Interviewer: The target is a DUF952 domain-containing protein: MNDFLPLWHIAHRADWEAALADGVYLHSTRGRTLGEEGFIHCSYPHQIGVVARTFYADDPEPLVILEIDRTKLGATKVRVESVEGVGYPHLYGPLPTAAVELMRALAFDEDGALMLGDPEDPATGEPPVEDDPIKEMFSAGS

The starting design is a 92-residue minibinder: FKLRLSLLKEFADHLKDILIYGYGVKEKAVDEFAREVVEEAKRKGKPPTSEEMLDKIMEFMKQNGAPADKEARDVIVRFMKKFQKRIKERLQ

Co-folded model of the target and the binder:
């Protein structure tokens, strides 16, 4: 699978904040742990809406979307497995907190539509430090 | 020019997966987009700049029913930065 393809996971903000102290995140879908399910359920960006509405629409806890860099998962393996005919990425092992490169608040508006907050640094909750601008990728193959 | 074209082709191959699997764009539309980007570079004798490439990707996503908002743009920008870093390390 393409190393550049981002993986997203919906987490309770409190669970993420607790995981920062341990260096690993061990939860899966709402109310289930990695140990109970055997994997952490993730999605690709376009799948996040279905997951949010299916499992979190009535969840009173503050929610975040975690954007995961799969190259930083260490020994944890990614498997794409079918759920009702649709492939979802699953993490078979813990999620190192260092593998999460970005997070955003997730909420539902009055009409039930998803609202994504501005990007946050996963460690601090502050706006992320801006990286260098995109360098020319194709101009200086020297 | 051949190295720059080869890098553009490699970039396009990775981009296909992001558009197809990350954003659900139909494979045939993505294949045609990638092919046309490479063909245009051949006709012009130069690849697009990174900014031009980002603009092309965002317009393509909008025209094909994918998100083209700031969140989607940021995902593409992060991909482009990761690709650039990998290429820079390879060429050093």
């Amino acid at each position: 699978m393409n190393d550049f393809l981002p993986l997203w996971h919906i987490a309770h903000r409190a669970d993420w904040e607790a995981a920062l102290a341990d260096g690993v995140y061990l939860h899966s879908t709402r109310g289930r742990t990695l140990g109970e399910e055997g994997f952490i359920h993730c999605s690709y960006p376009h799948q996040i809406g279905v997951v949010a509405r299916t499992f979190y629409a009535d969840d009173p806890e503050p929610l975040v979307i975690l954007e995961i860099d799969r190259t930083k998962l260490g020994a944890t393996k990614v498997r794409v497995e079918s759920v009702e005919g649709v492939g979802y990425p699953h993490l078979y092992g813990p999620l190192p907190t260092a593998a999460v490169e970005l997070m955003r608040a997730l909420a539902f508006d009055e009409d039930g539509a998803l609202m994504l907050g501005d990007p946050e640094d996963p460690a601090t909750g502050e706006p992320p430090v801006e990286d260098d601008p995109i360098k020319e990728m194709f101009s200086a193959g020297s | 020019f051949k190295l720059r074209l080869s890098l553009l082709k490699e970039f396009a191959d990775h981009l296909k997966d992001i558009l197809i699997y990350g954003y659900g764009v139909k494979e045939k539309a993505v294949d045609e987009f990638a092919r046309e980007v490479v063909e245009e570079a051949k006709r012009k004798g130069k690849p697009p700049t990174s900014e031009e490439m980002l603009d092309k990707i965002m317009e393509f996503m909008k025209q094909n029913g994918a998100p083209a908002d700031k969140e989607a743009r940021d995902v593409i920008v992060r991909f482009m930065k990761k690709f650039q870093k990998r290429i820079k390390e390879r060429l050093q």

How does it sit?

Designer: Mainly through helices 1 and 4, which meet target Phe4 and the loop from Ile134 to Phe138. All structures and outcomes here come from computational prediction, not laboratory measurement.

Interviewer: The first step is K82E. Binder Lys82 lies against target Phe4 and forms salt bridges with Asp69 and Glu101. What happens?

Designer: The variant is a far poorer predicted binder, with no reliable pose. Glutamate probably repels the acidic residues that lysine attracts.

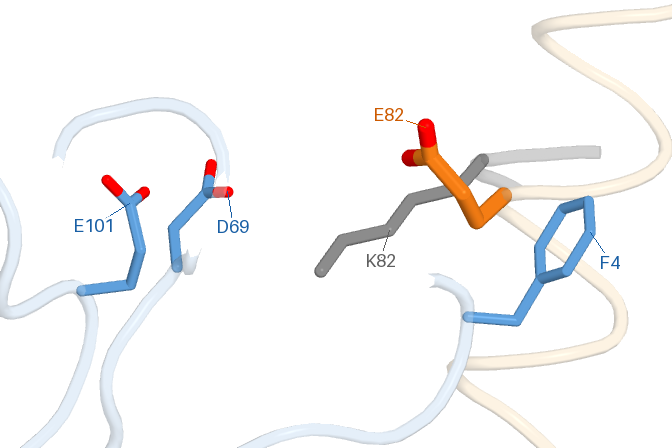
K82E beside target Phe4, Asp69 and Glu101, with the old side chain gray, the new one orange and target residues blue. Only one of the repeated predictions is pictured each time, with dashes for its possible hydrogen bonds; a bond that most other predictions lack is treated as absent in the text.

Interviewer: What about Y21S, in helix 1, where the tyrosine's backbone hydrogen-bonds to target His46?

Designer: Predicted binding is about the same. Serine only grazes target Leu5, Tyr44 and His46, suggesting the tyrosine ring adds little.

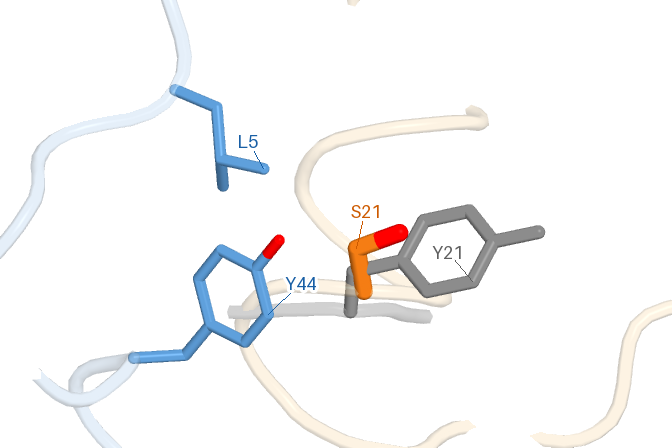
Y21S beside target Leu5 and Tyr44.

Interviewer: And H14F with F79Y? Both original residues touch target Phe4, and the histidine also hydrogen-bonds to target Asn2.

Designer: The pair is predicted to destabilize the complex. No dependable pose emerges. Lost hydrogen bonding or a buried hydroxyl could be responsible, but neither edit is isolated.

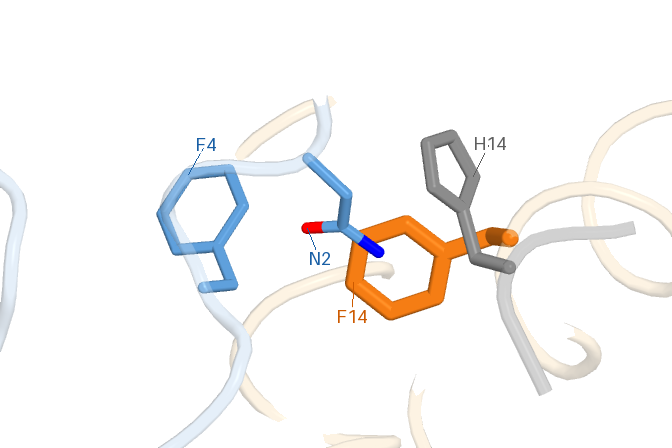
H14F beside target Asn2 and Phe4.

Interviewer: P47I and F79I replace a loop proline against target Phe138 and the helix 4 ring against target Phe4. How do they fare?

Designer: Predicted binding holds level. Both isoleucines keep those partners, and binder Ile79 also reaches target Pro6. A nonaromatic hydrophobic residue seems acceptable there, at least in this pairing.

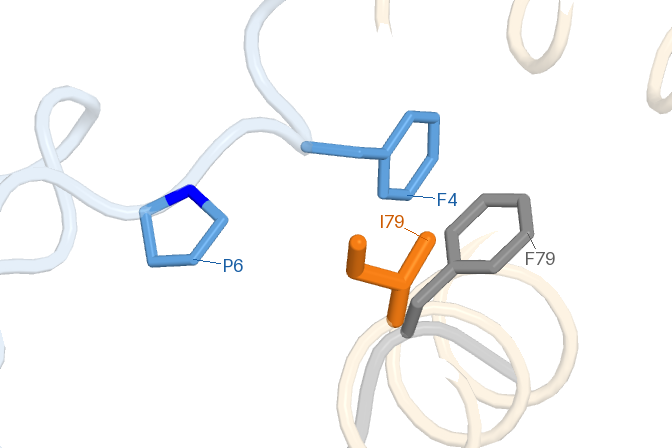
F79I beside target Phe4 and Pro6.

Interviewer: What if F79S alone replaces that ring against target Phe4?

Designer: That gives a poorer predicted binder. Serine hardly reaches Phe4, so it probably leaves a hydrophobic space unfilled.

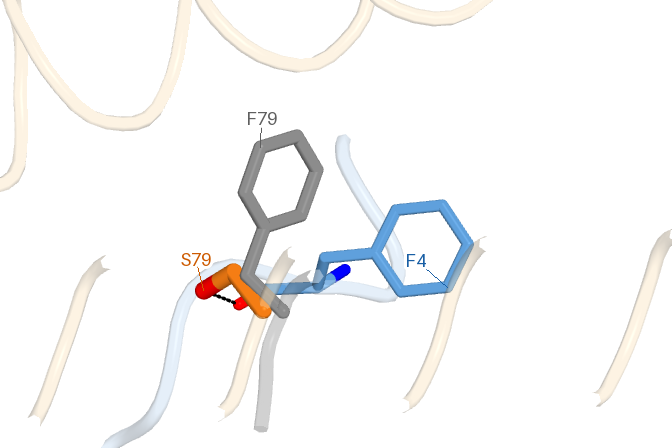
F79S beside target Phe4.

Interviewer: In helix 4, Asp74 pairs with target Arg104, while binder Arg86 pairs with target Asp3 and touches Phe4. What do D74L and R86E do?

Designer: Together they are predicted to destabilize the complex severely, and the binder cannot be placed with confidence. Removing both salt bridges and putting an acid near target Asp3 is the likely cause, though each edit's share is unknown.

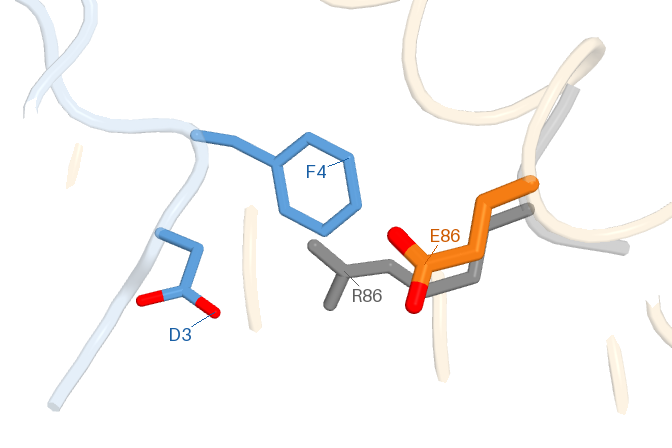
R86E beside target Asp3 and Phe4.

Interviewer: And L8M, where a helix 1 leucine rests on target Phe138?

Designer: Little changes in predicted binding. Methionine meets the same ring, apparently offering a similar hydrophobic surface.

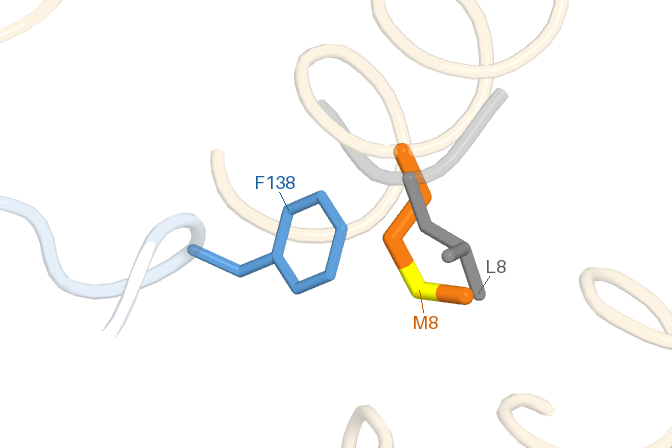
L8M beside target Phe138.

Interviewer: Take R4S with S50V. Binder Arg4 touches target Phe138 and Ser139. Ser50, in binder helix 3, touches target Ile134 and hydrogen-bonds to the backbone of Lys135 and Met137.

Designer: The variant is a comparable predicted binder. The new serine hydrogen-bonds to the backbone of target Phe138, and the valine sits against target Ile134 and Met137. These contacts may offset those lost.

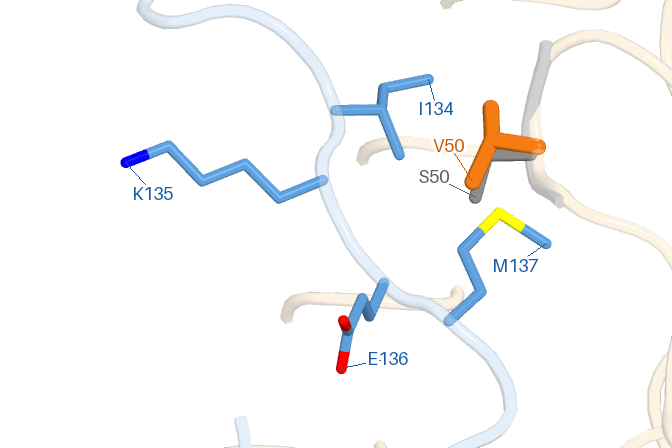
S50V beside target Ile134, Lys135, Glu136 and Met137.

Interviewer: Binder Leu3, in helix 1, has no consistent target contact. What does L3K do?

Designer: It is roughly neutral for predicted binding. Lysine just brushes target Ala140, probably too peripheral to matter.

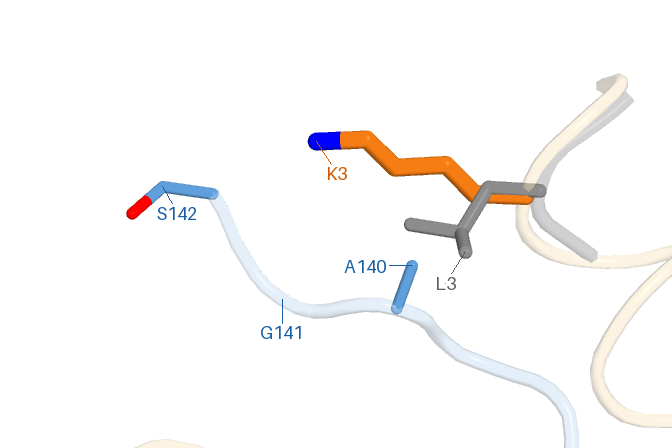
L3K beside target Ala140, Gly141 and Ser142.

Interviewer: And K81L with K82G? The first lysine touches target Ile134 and hydrogen-bonds to the Asp132 backbone. The second meets target Phe4, Asp69 and Glu101.

Designer: A much poorer predicted binder results, without a trustworthy pose. Losing the charge of binder Lys82 would fit the K82E result, but glycine may also loosen helix 4, and K81L may contribute.

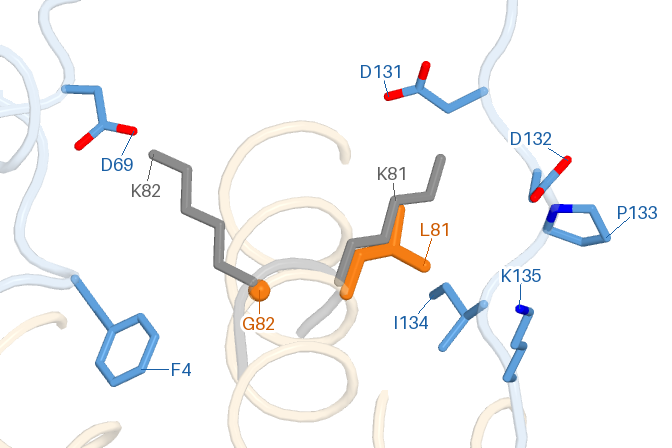
K81L and K82G laid onto the earlier design's pose, near target Phe4, Asp69, Asp132 and Ile134.

Interviewer: The running best is still the starting design. What about Y21I, at the tyrosine whose backbone bonds to target His46?

Designer: It is a better predicted binder and becomes the running best. Isoleucine keeps the backbone bond and settles against target Leu5 and Tyr44. Its branched shape seems to fit a patch that neither tyrosine nor serine engages well.

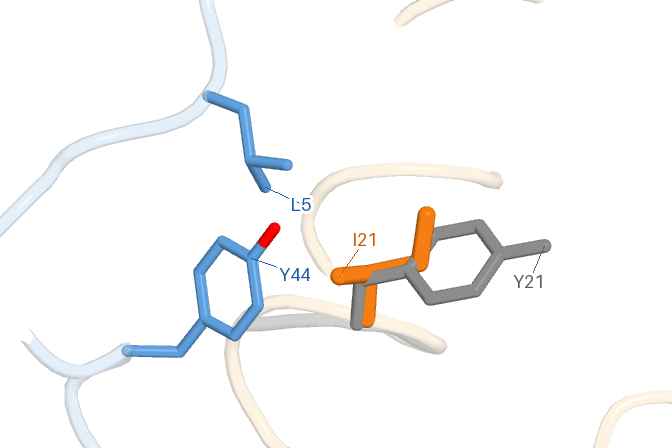
Y21I beside target Leu5 and Tyr44.

Interviewer: With Y21I carried forward, F79N replaces the ring against target Phe4. What follows?

Designer: The edit is predicted to destabilize the complex greatly. Asparagine still touches Phe4, but binder Ile18 loses its packing against target Phe4 and Leu5. A polar amide probably suits this hydrophobic cluster badly, in keeping with the serine result.

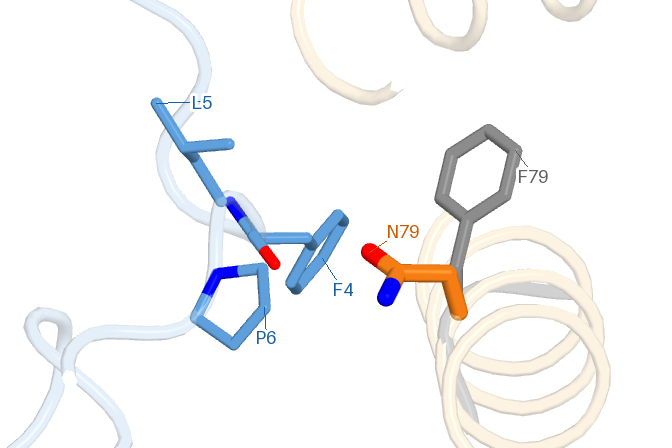
F79N beside target Phe4, Leu5 and Pro6.

Interviewer: And R4D? In the running best, that helix 1 arginine leans on target Phe138.

Designer: Predicted binding stays about where it is. Aspartate only skims target Phe138, Ser139 and Ala140, while binder Met53 now meets Phe138, perhaps compensating.

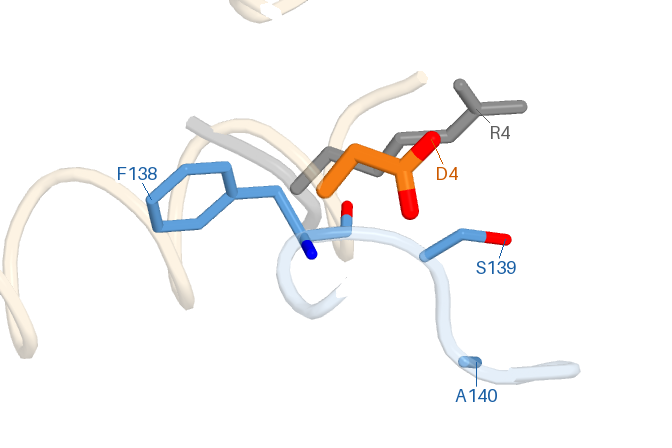
R4D beside target Phe138, Ser139 and Ala140.

Interviewer: Binder Tyr23 ends helix 1, against target Pro45. How does Y23F fare?

Designer: It is predicted to stabilize the complex and joins Y21I in the running best. Phenylalanine also rests on Pro45, so the contacts don't explain the gain. Possibly the ring is easier to bury without its hydroxyl.

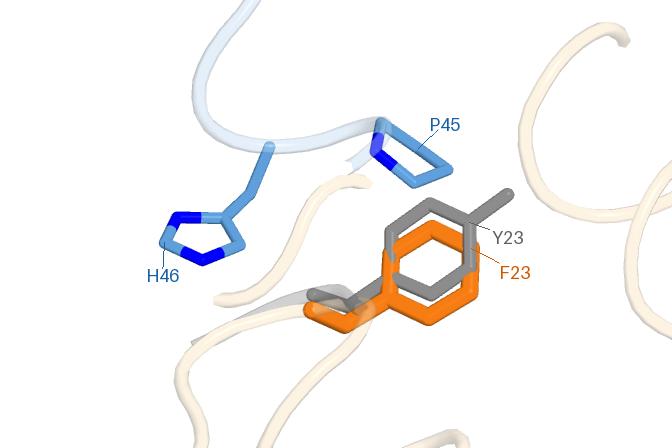
Y23F beside target Pro45 and His46.

Interviewer: What about L3S, now that the leucine lightly brushes target Ala140 and Gly141?

Designer: The modelled complex is about as stable as before. Serine makes no lasting contact, again suggesting that this position contributes little.

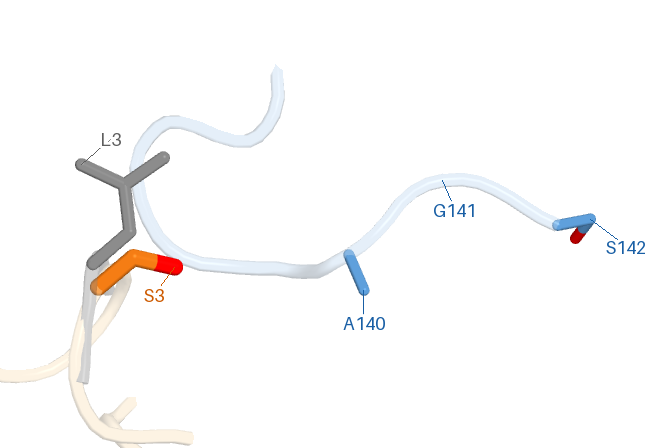
L3S beside target Ala140, Gly141 and Ser142.

Interviewer: And G24N with E71V? The loop glycine scarcely reaches target His46, and the helix 4 glutamate touches target Arg104 and Leu116.

Designer: This step gives a better predicted binder, and both edits are kept. Asparagine lies against His46, while valine retains the glutamate's partners and adds target Trp8. Extra packing at either site could explain the gain, so neither edit gets sole credit.

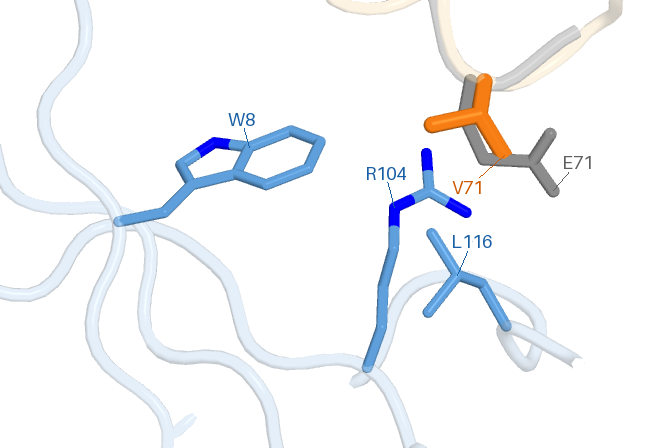
E71V beside target Trp8, Arg104 and Leu116.

Interviewer: Which design ranks best overall?

Designer: The one carrying Y21I, Y23F, G24N and E71V, a far better predicted binder than the start, with a confidently modelled interface: FKLRLSLLKEFADHLKDILIIGFNVKEKAVDEFAREVVEEAKRKGKPPTSEEMLDKIMEFMKQNGAPADKVARDVIVRFMKKFQKRIKERLQ

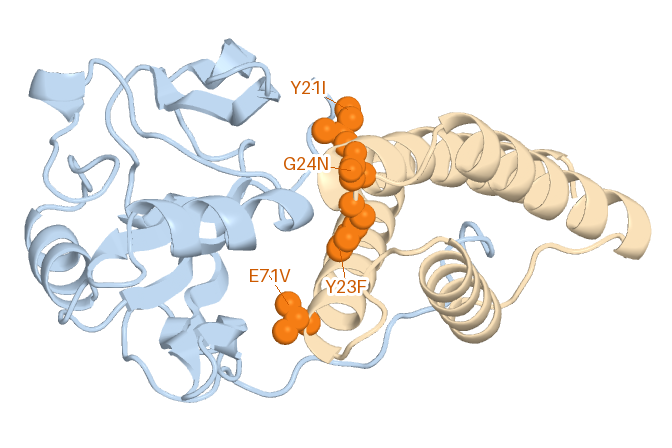
The whole final complex, with the target pale blue, the binder pale orange and side chains that differ from the start as orange spheres.

Interviewer: What does this target want from a binder?

Designer: The predictions favor hydrophobic packing bordered by complementary charges. Binder Ile18, Phe79 and Phe83 gather around target Phe4, while binder Leu7, Leu8, Phe11 and Met80 cover the target's Ile134 to Phe138 loop. They also favor isoleucine at binder position 21 against target Leu5 and Tyr44, phenylalanine at 23 against target Pro45, and binder Asn24 and Val71 together. Positions 3 and 4 appear tolerant.

For charge, they favor keeping binder Lys82 near target Glu101 and, on the evidence of a paired edit, binder Asp74 and Arg86 opposite target Arg104 and Asp3. They argue against acids facing the target's acidic residues, and against small polar side chains at binder position 79.